Designing a minibinder against the ribonuclease P protein of Thiodictyon

The target is the protein component of ribonuclease P from Thiodictyon, part of the enzyme that trims precursor transfer RNAs. The site is a beta sheet face with exposed hydrophobic side chains, bordered by loops and helices and fringed with arginine and lysine.

The target sequence: MGDAGQFKRVFAKPQRFDGGGFLVVARANGLGRARLGLAISKRCCSRAVDRNKLKRIARESFRARAQRLPAVDVVMLCAPKAKQLTNPELFSGLDRAWQKVLGKIWVDS

The starting binder, a helical protein of 73 residues: MSEEEREAALVAEFAEIARREIMSFHNVVMGSAEFFRENGITDYDEVGELIMEVLERIGYPDPLEAAKREENQ

Backbone model:
């Protein structure tokens, strides 16, 4: 029996999207729904209060869009400028990323 | 084995696969997320923290490098 992780690594091609304060990485998943992962680490954003704010914004933005999104897994990473952005600017950046995600054709699910 | 030891073992296992197969940055991100989820680690924040540990082990320690690559496209 082969390595199960190996088979899953060759599924769909990931795509990157500029989310302003976030780097948004997405991949078709074949599950019929979107899923989120939040990679907002101490290395990217050292202060816990700032990380918690970014995580809340990311969850809220995803939740508002989840039923309209294609069946993709999404991982959001912190971009270096996130600390310099206001809450509206952070939401606006994610909204631009979601519009691009919706404009793509997702295959290999 | 403690949960911390189990998570460290999973990180090491995926990092070895990713290094051996010369996986791209975004393949490591999405592949490790799937790997952790299949091993029962599904919390959004926990998955993300472990992804960052994998990235550090294989030479992608800084999301700034990913942002710079995207900026230069």
């Amino acid at each position: 029996m082969g390595d199960a992780g190996q088979f899953k690594r060759v599924f769909a091609k990931p795509q990157r999207f500029d989310g302003g304060g976030f780097l948004v990485v997405a991949r078709a998943n074949g599950l019929g729904r979107a899923r989120l992962g939040l990679a907002i680490s101490k290395r990217c954003c050292s202060r816990a209060v700032d990380r918690n704010k970014l995580k809340r914004i990311a969850r809220e933005s995803f939740r508002a869009r989840a039923q309209r999104l294609p069946a993709v897994d999404v991982v959001m990473l912190c971009a270096p400028k996130a600390k310099q952005l206001t809450n509206p600017e952070l939401f606006s950046g994610l909204d631009r990323a979601w519009q691009k995600v919706l404009g793509k054709i997702w295959v290999d699910s | 084995m403690s949960e911390e030891e189990r998570e460290a073992a999973l990180v090491a296992e995926f990092a070895e696969i990713a290094r051996r197969e010369i996986m791209s940055f975004h393949n490591v991100v999405m592949g490790s997320a799937e790997f952790f989820r299949e091993n029962g680690i599904t919390d959004y924040d926990e998955v993300g923290e472990l992804i960052m540990e994998v990235l550090e082990r294989i030479g992608y320690p800084d999301p700034l490098e990913a942002a710079k690559r995207e900026e230069n496209q």

All structures and binding effects described here are computed predictions, and none comes from a laboratory measurement.

At the start, His26, Val29 and Met30 of the binder's second helix cover target Pro14, Val25 and Val75, while Tyr44 and Asp45 of its third helix meet target Leu38, Lys55 and Arg59. Each candidate makes one substitution in the parent sequence, meaning the best design so far, and is compared with it.

G48A adds a methyl group to binder Gly48, in the third helix, which brushes target Leu38 and Ala39. Is it predicted to weaken or strengthen binding? Weaken, by a lot. The candidate has no reliable bound arrangement, perhaps because the helix lies too close to the target here to admit a side chain.

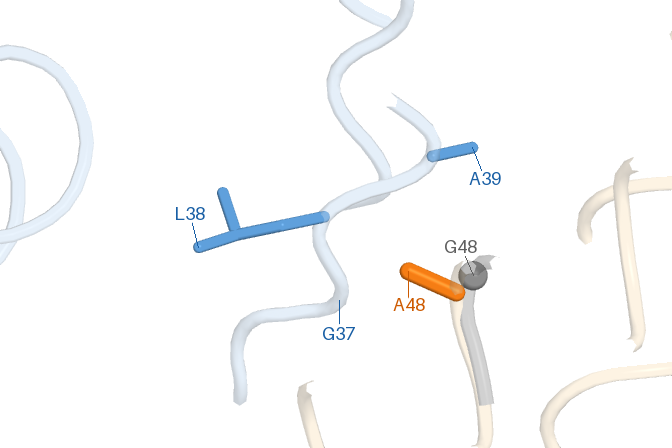
G48A beside target Gly37, Leu38 and Ala39, with the old residue gray, the new one orange and target residues blue. Each close-up shows one of several predicted models, with close polar atoms joined by dashes; the discussion ignores those that don't recur across predictions.

F14L shrinks binder Phe14, a first-helix residue with no consistent target contact. Is it likely to harm binding? Yes, it is predicted to be very harmful. The binder can no longer be placed with confidence. Target contacts do not explain this, though the ring may support the binder's own fold.

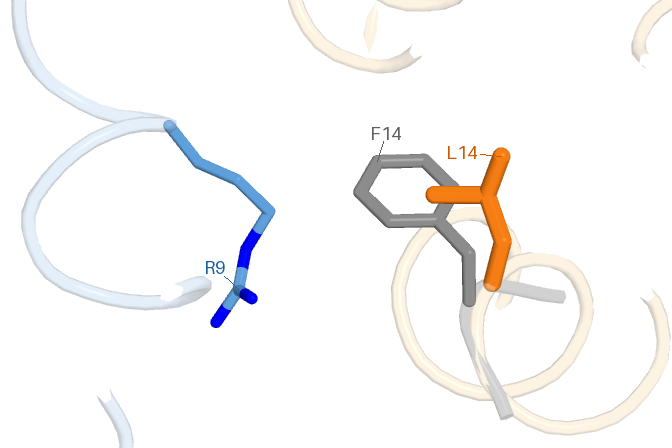
F14L shown with target Arg9.

E56V puts a branched hydrophobic residue in place of binder Glu56, in the third helix, which grazes target Arg43. The predicted verdict? Strongly detrimental. No dependable complex emerges, possibly because the binder loses a negative charge beside a positive part of the target.

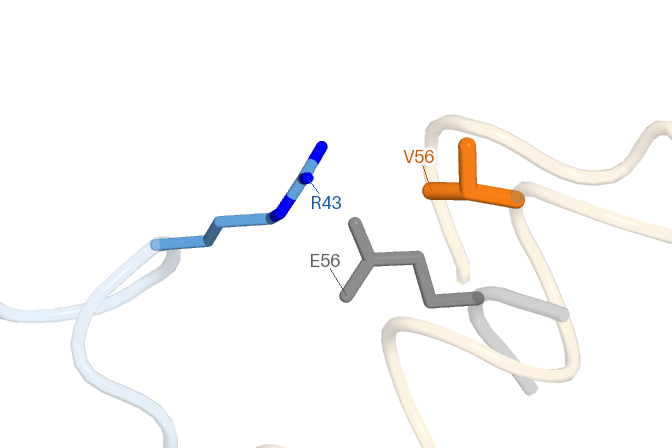
E56V shown with target Arg43.

E34D shortens binder Glu34, in the second helix, which lightly touches target Phe11 and Arg27. Is it a help, a hindrance or neither for predicted binding? Neither, really. Asp34 forms a salt bridge with target Arg35, but the binder shifts: its Asn27 leaves target Pro14, and its Met30 loses contact with target Ala26 and a backbone hydrogen bond to Arg27. Gain and loss may cancel, and the parent sequence stays.

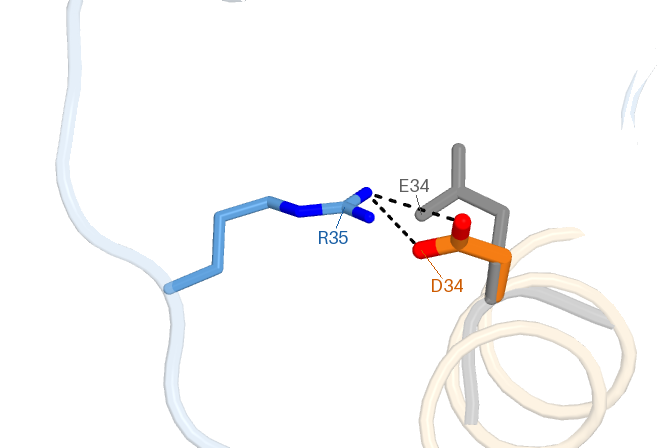
E34D shown with target Arg35.

E56M gives the binder a flexible, uncharged side chain in place of Glu56, at the edge of target Arg43. Does modelled binding weaken or strengthen? It weakens. The placement is again uncertain. The penalty is smaller than with valine, but a similar length and flexibility apparently cannot stand in for glutamate's charge.

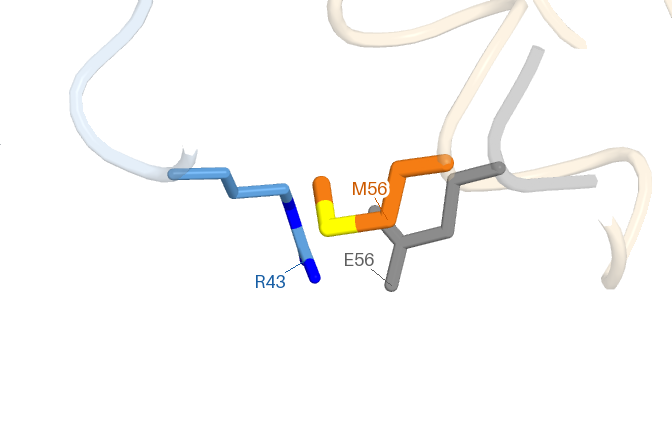
E56M shown with target Arg43.

R69T removes the positive charge of binder Arg69, in the fourth helix, which has no regular partner on the target. Is it likely to harm binding? No, the prediction is neutral. Thr69 finds no partner either. The binder moves, with its Glu21 gaining a salt bridge to target Lys8, while its Asn27 and Asp45 stop resting against target Pro14 and Lys55, respectively. The substitution is not kept.

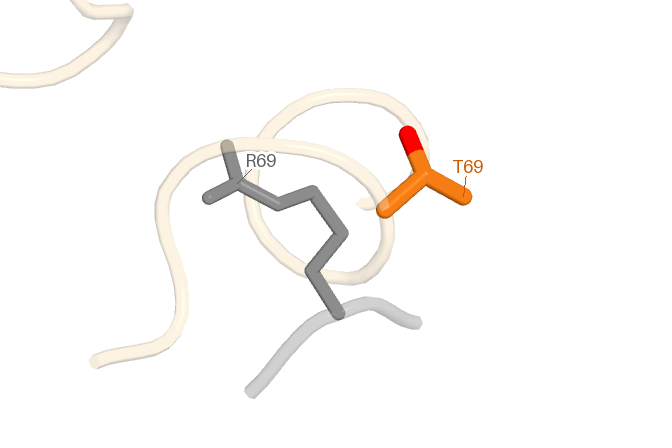
R69T, with no target residue near enough to draw.

E56L places leucine where binder Glu56 skims target Arg43. The computed verdict? Strongly detrimental, with no trustworthy bound position. Valine, methionine and leucine differ in shape yet all fare worse, which suggests that what matters is the lost charge or polarity.

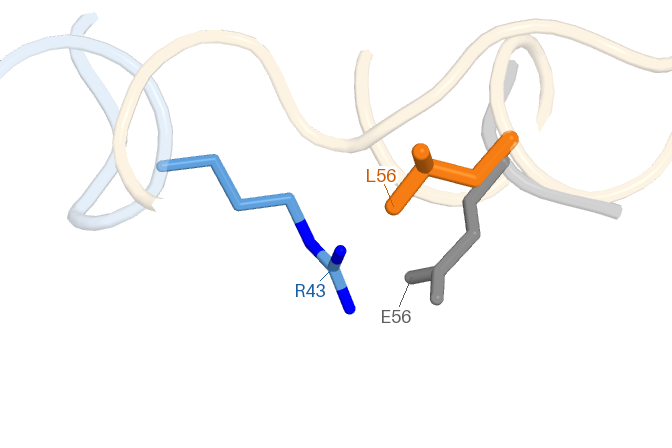
E56L shown with target Arg43.

I17D puts an acid in place of binder Ile17, a first-helix residue outside the interface. Would it help predicted binding, hinder it or do neither? Neither. The binder settles differently, but Asp17 makes no lasting target contact, which may be why so large a chemical change matters so little. The parent sequence keeps isoleucine.

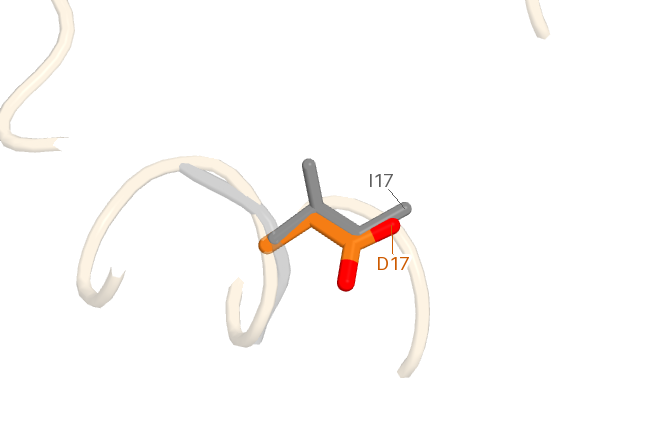
I17D, with no target residue close enough to show.

Q73S shortens Gln73, the binder's terminal residue, which has no stable hold on the target. Is binding expected to weaken or strengthen? Neither; it holds steady. Ser73 also stays free, as might be expected of a loose chain end. Binder Asn27 loses its contact with target Pro14, and the substitution is not carried forward.

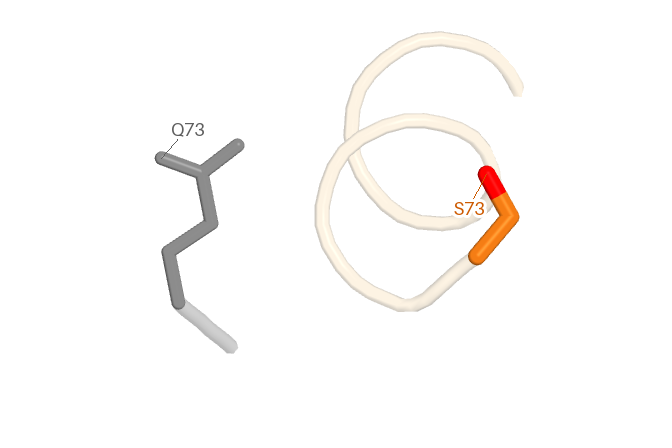
Q73S, with no target residue in drawing range.

E34Y brings an aromatic ring to the spot where binder Glu34 brushes target Phe11 and Arg27. Is it likely to be harmful? Yes, predicted binding suffers greatly. No convincing complex forms. A bulky, neutral ring may be a poor replacement for an acid among the target's nearby basic residues.

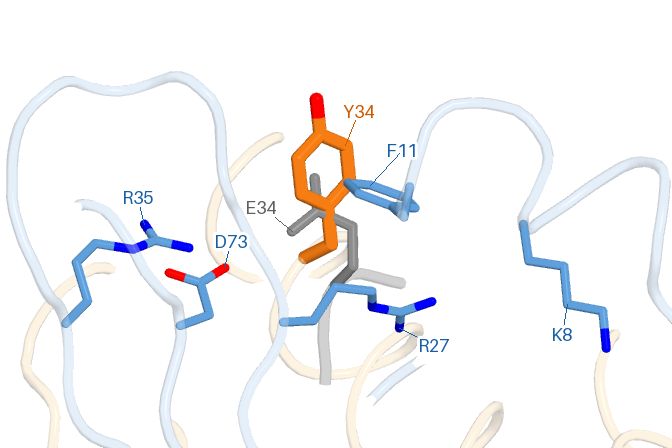
E34Y shown with target Lys8, Phe11, Arg27, Arg35 and Asp73.

E21W installs tryptophan at binder Glu21, in the first helix, which has no persistent target contact in the parent sequence. The predicted verdict? Strongly detrimental. The binder's position becomes uncertain, and the contacts offer no clear explanation.

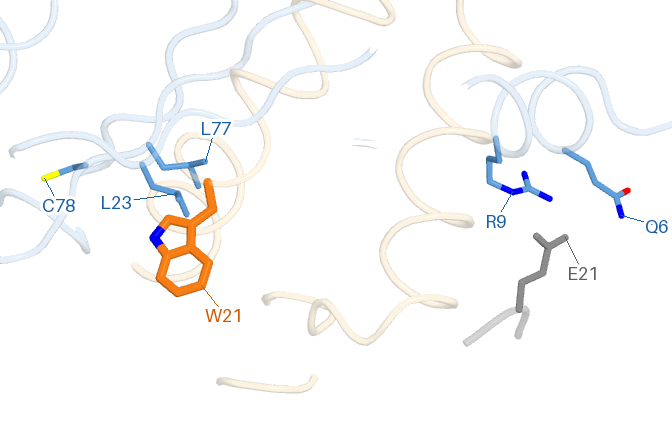
E21W shown with target Gln6, Arg9, Leu23, Leu77 and Cys78.

E34L swaps binder Glu34, with its glancing contacts to target Phe11 and Arg27, for an aliphatic residue. A help, a hindrance or neither for modelled binding? A hindrance. The candidate cannot be placed reliably. Since aspartate is tolerated while tyrosine and leucine are not, this position seems to need a negative charge more than a particular length.

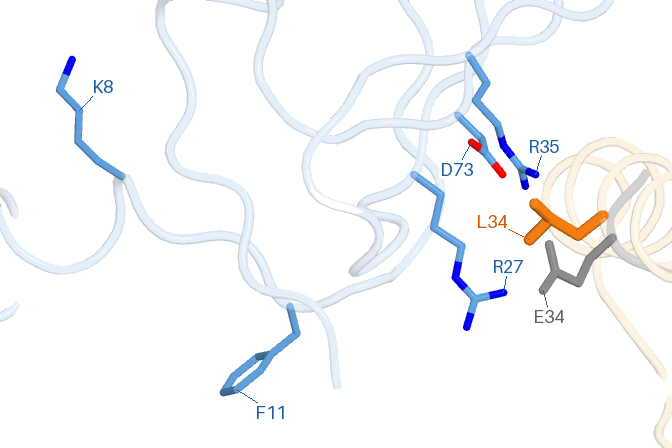
E34L shown with target Lys8, Phe11, Arg27, Arg35 and Asp73.

A33M lengthens binder Ala33, in the second helix, which only just reaches target Val75. Does it weaken or strengthen predicted binding? It strengthens it, and this candidate becomes the parent sequence. Met33 lies against target Arg35, Leu36, Gly37, Asp73 and Val75. Glycine has no side chain, so Gly37 probably leaves a hollow in the sheet that flexible methionine can fill. Elsewhere, binder Asp62 gains contact with target Arg43. The improvement comes even though binder Arg37 loses its hydrogen bond to the target Leu36 backbone and its salt bridge with target Asp73.

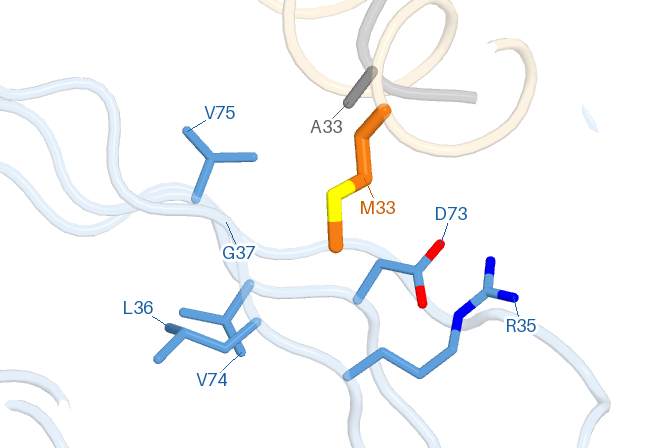
A33M shown with target Arg35, Leu36, Gly37, Asp73, Val74 and Val75.

Y44D replaces binder Tyr44, in the third helix, with a small acid. The tyrosine rests against target Leu36, Leu38, Arg59 and Phe62, and its backbone forms a hydrogen bond with that of Leu38. Is the substitution likely to harm binding? No, a large benefit is predicted, and it joins A33M in the parent sequence. Asp44 gives up Phe62 but keeps the other contacts and the backbone bond, and it takes over the salt bridge to target Arg59 from binder Asp45. Binder Arg37 regains its bond to the target Leu36 backbone, and the backbone of binder Pro61 gains one to target Arg43. A compact acid plausibly suits this basic edge and lets the whole binder seat better than the ring does.

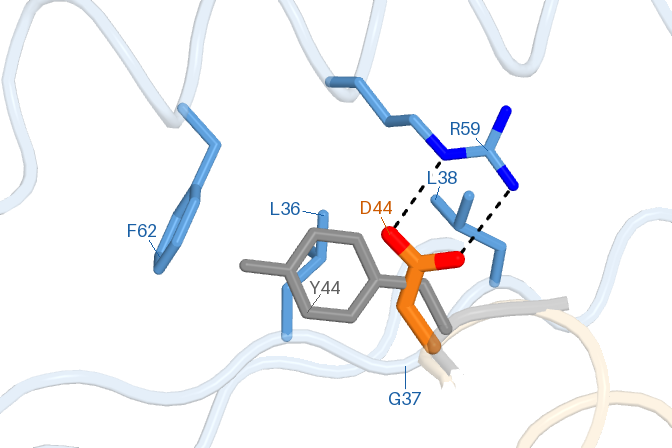
Y44D shown with target Leu36, Gly37, Leu38, Arg59 and Phe62.

P61G puts flexible glycine at binder Pro61, a loop residue whose backbone bonds to target Arg43. The modelled verdict? Neutral, so proline stays. Gly61 makes the same hydrogen bond, presumably because it needs no particular side chain. Target Arg59 switches its salt bridge from binder Asp44 back to Asp45, binder Glu56 gains one with target Arg43, and binder Pro63 leaves target Leu77. The switch suggests that the benefit of Y44D does not rest on its own salt bridge alone.

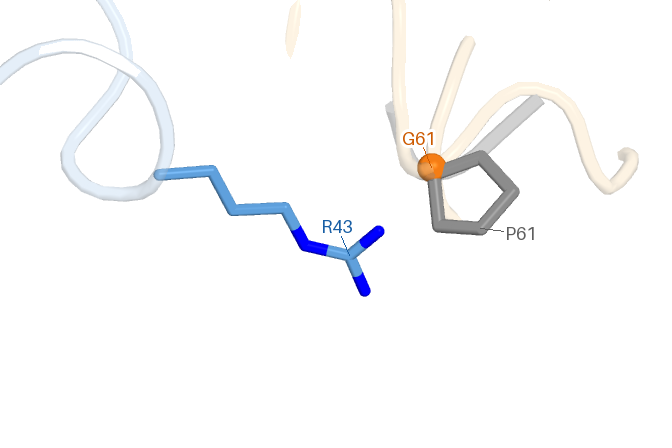
P61G shown with target Arg43.

E71W places a large ring at binder Glu71, in the terminal loop, which grazes target Arg16. Is it expected to help binding, hinder it or do neither? Hinder it, severely. Trp71 lies against target Arg16 and Val25, but the binder is displaced. Its His26 picks up target Arg27 and Asp73, while its Asn27 loses target Pro14 and its Met30 loses both Pro14 and Val25. The new contact at the rim seems to come at the expense of central packing.

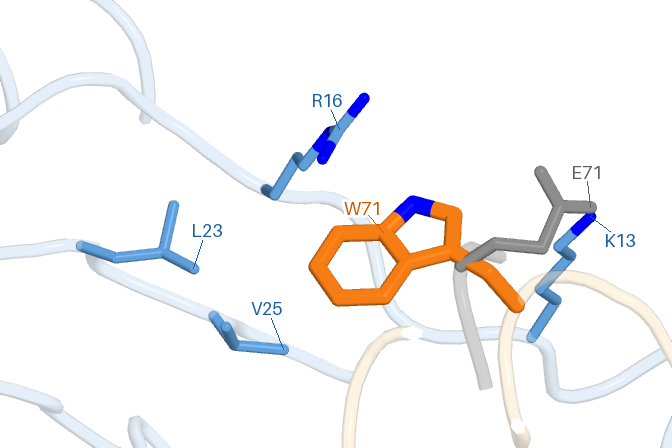
E71W shown with target Lys13, Arg16, Leu23 and Val25.

L64E introduces a charge at binder Leu64, in the fourth helix, which nestles among target Leu23, Cys78, Ala79 and Pro80. Does computed binding weaken or strengthen? It weakens sharply. Glu64 retains only Pro80, and binder Pro61 loses its bond to target Arg43. This largely nonpolar patch probably cannot repay the cost of stripping water from a carboxylate.

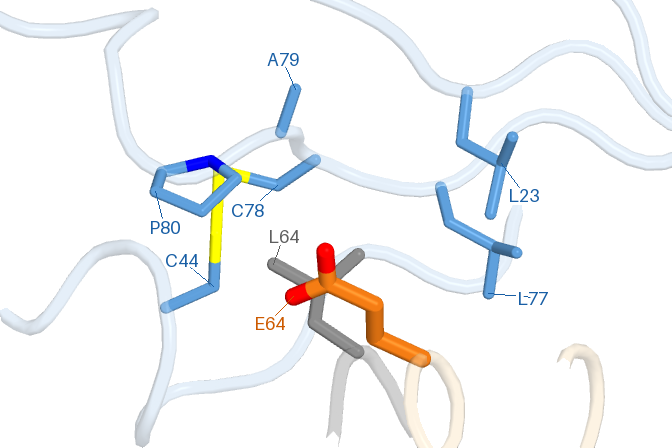
L64E shown with target Leu23, Cys44, Leu77, Cys78, Ala79 and Pro80.

I17R puts a positive charge at binder Ile17, which still has no regular target contact. Is it likely to be harmful? No, predicted binding is about the same, and the parent sequence stays. Arg17 does not engage the target either. Tolerance of both charges suggests that this position has little part in the interface.

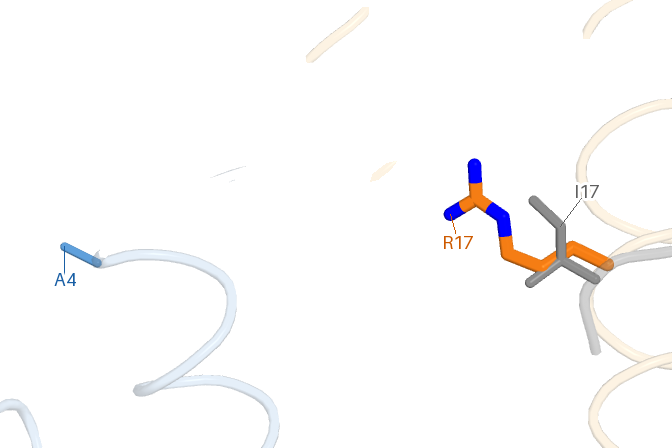
I17R shown with target Ala4.

N27D turns the amide of binder Asn27, which sits in the second helix against target Pro14, into an acid. The predicted verdict? Detrimental. Asp27 keeps only a faint contact with Pro14, and a renewed salt bridge between binder Asp45 and target Arg59 does not rescue the candidate. A neutral amide probably sits more comfortably on the nonpolar proline ring than a charge does.

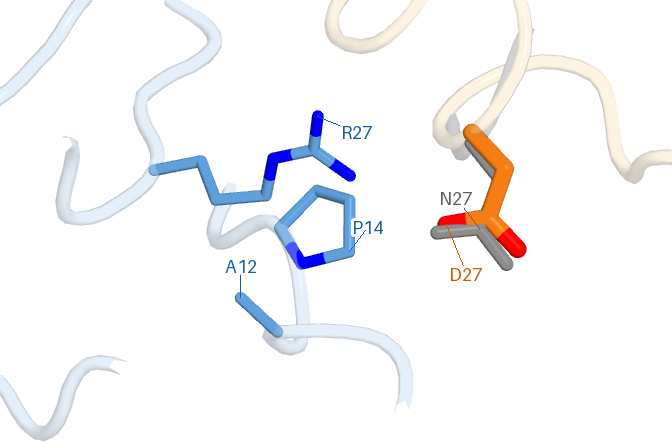
N27D shown with target Ala12, Pro14 and Arg27.

The best design overall is A33M/Y44D, which has a confidently modelled interface and is predicted to bind far better than the starting binder.

Its sequence: MSEEEREAALVAEFAEIARREIMSFHNVVMGSMEFFRENGITDDDEVGELIMEVLERIGYPDPLEAAKREENQ

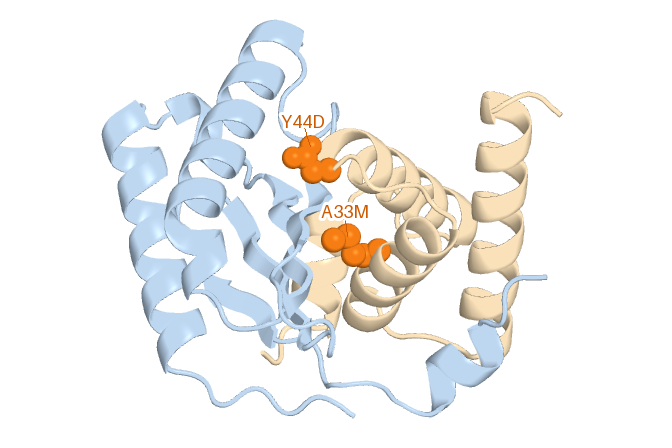
The whole final complex, with the target pale blue, the binder pale orange and the side chains of Met33 and Asp44 as orange spheres.

What does this target want from a binder? The predictions favor a largely hydrophobic center on the sheet. Binder His26, Asn27 and Met30 cover the area around target Pro14 and Val25, binder Val29 and Ile51 meet target Val75, and a long nonpolar side chain at binder position 33 reaches over target Gly37. Farther out, binder Met52 lies along target Ala39 to Ser41, and binder Leu64 supplies a nonpolar contact between target Leu23 and Pro80.

Around that center, the predictions favor acids facing the target's basic residues: binder Asp44 at target Arg59, binder Asp45 and Glu49 at target Lys55, an acid at binder position 34 near target Arg27 or Arg35, and binder Glu56 near target Arg43. The backbones of binder residues 30, 44, 61 and 67 add hydrogen bonds to target Arg27, Leu38, Arg43 and Arg16, respectively. Several of these positions are never varied, so their roles rest on modelled contacts alone.

On the binder, the predictions argue against hydrophobic replacements at 34 and 56, acids at 27 and 64, tryptophan at 21 or 71, enlarging Gly48 and trading Phe14 for leucine. Positions 17, 61, 69 and 73 tolerate the substitutions tried, with no predicted gain.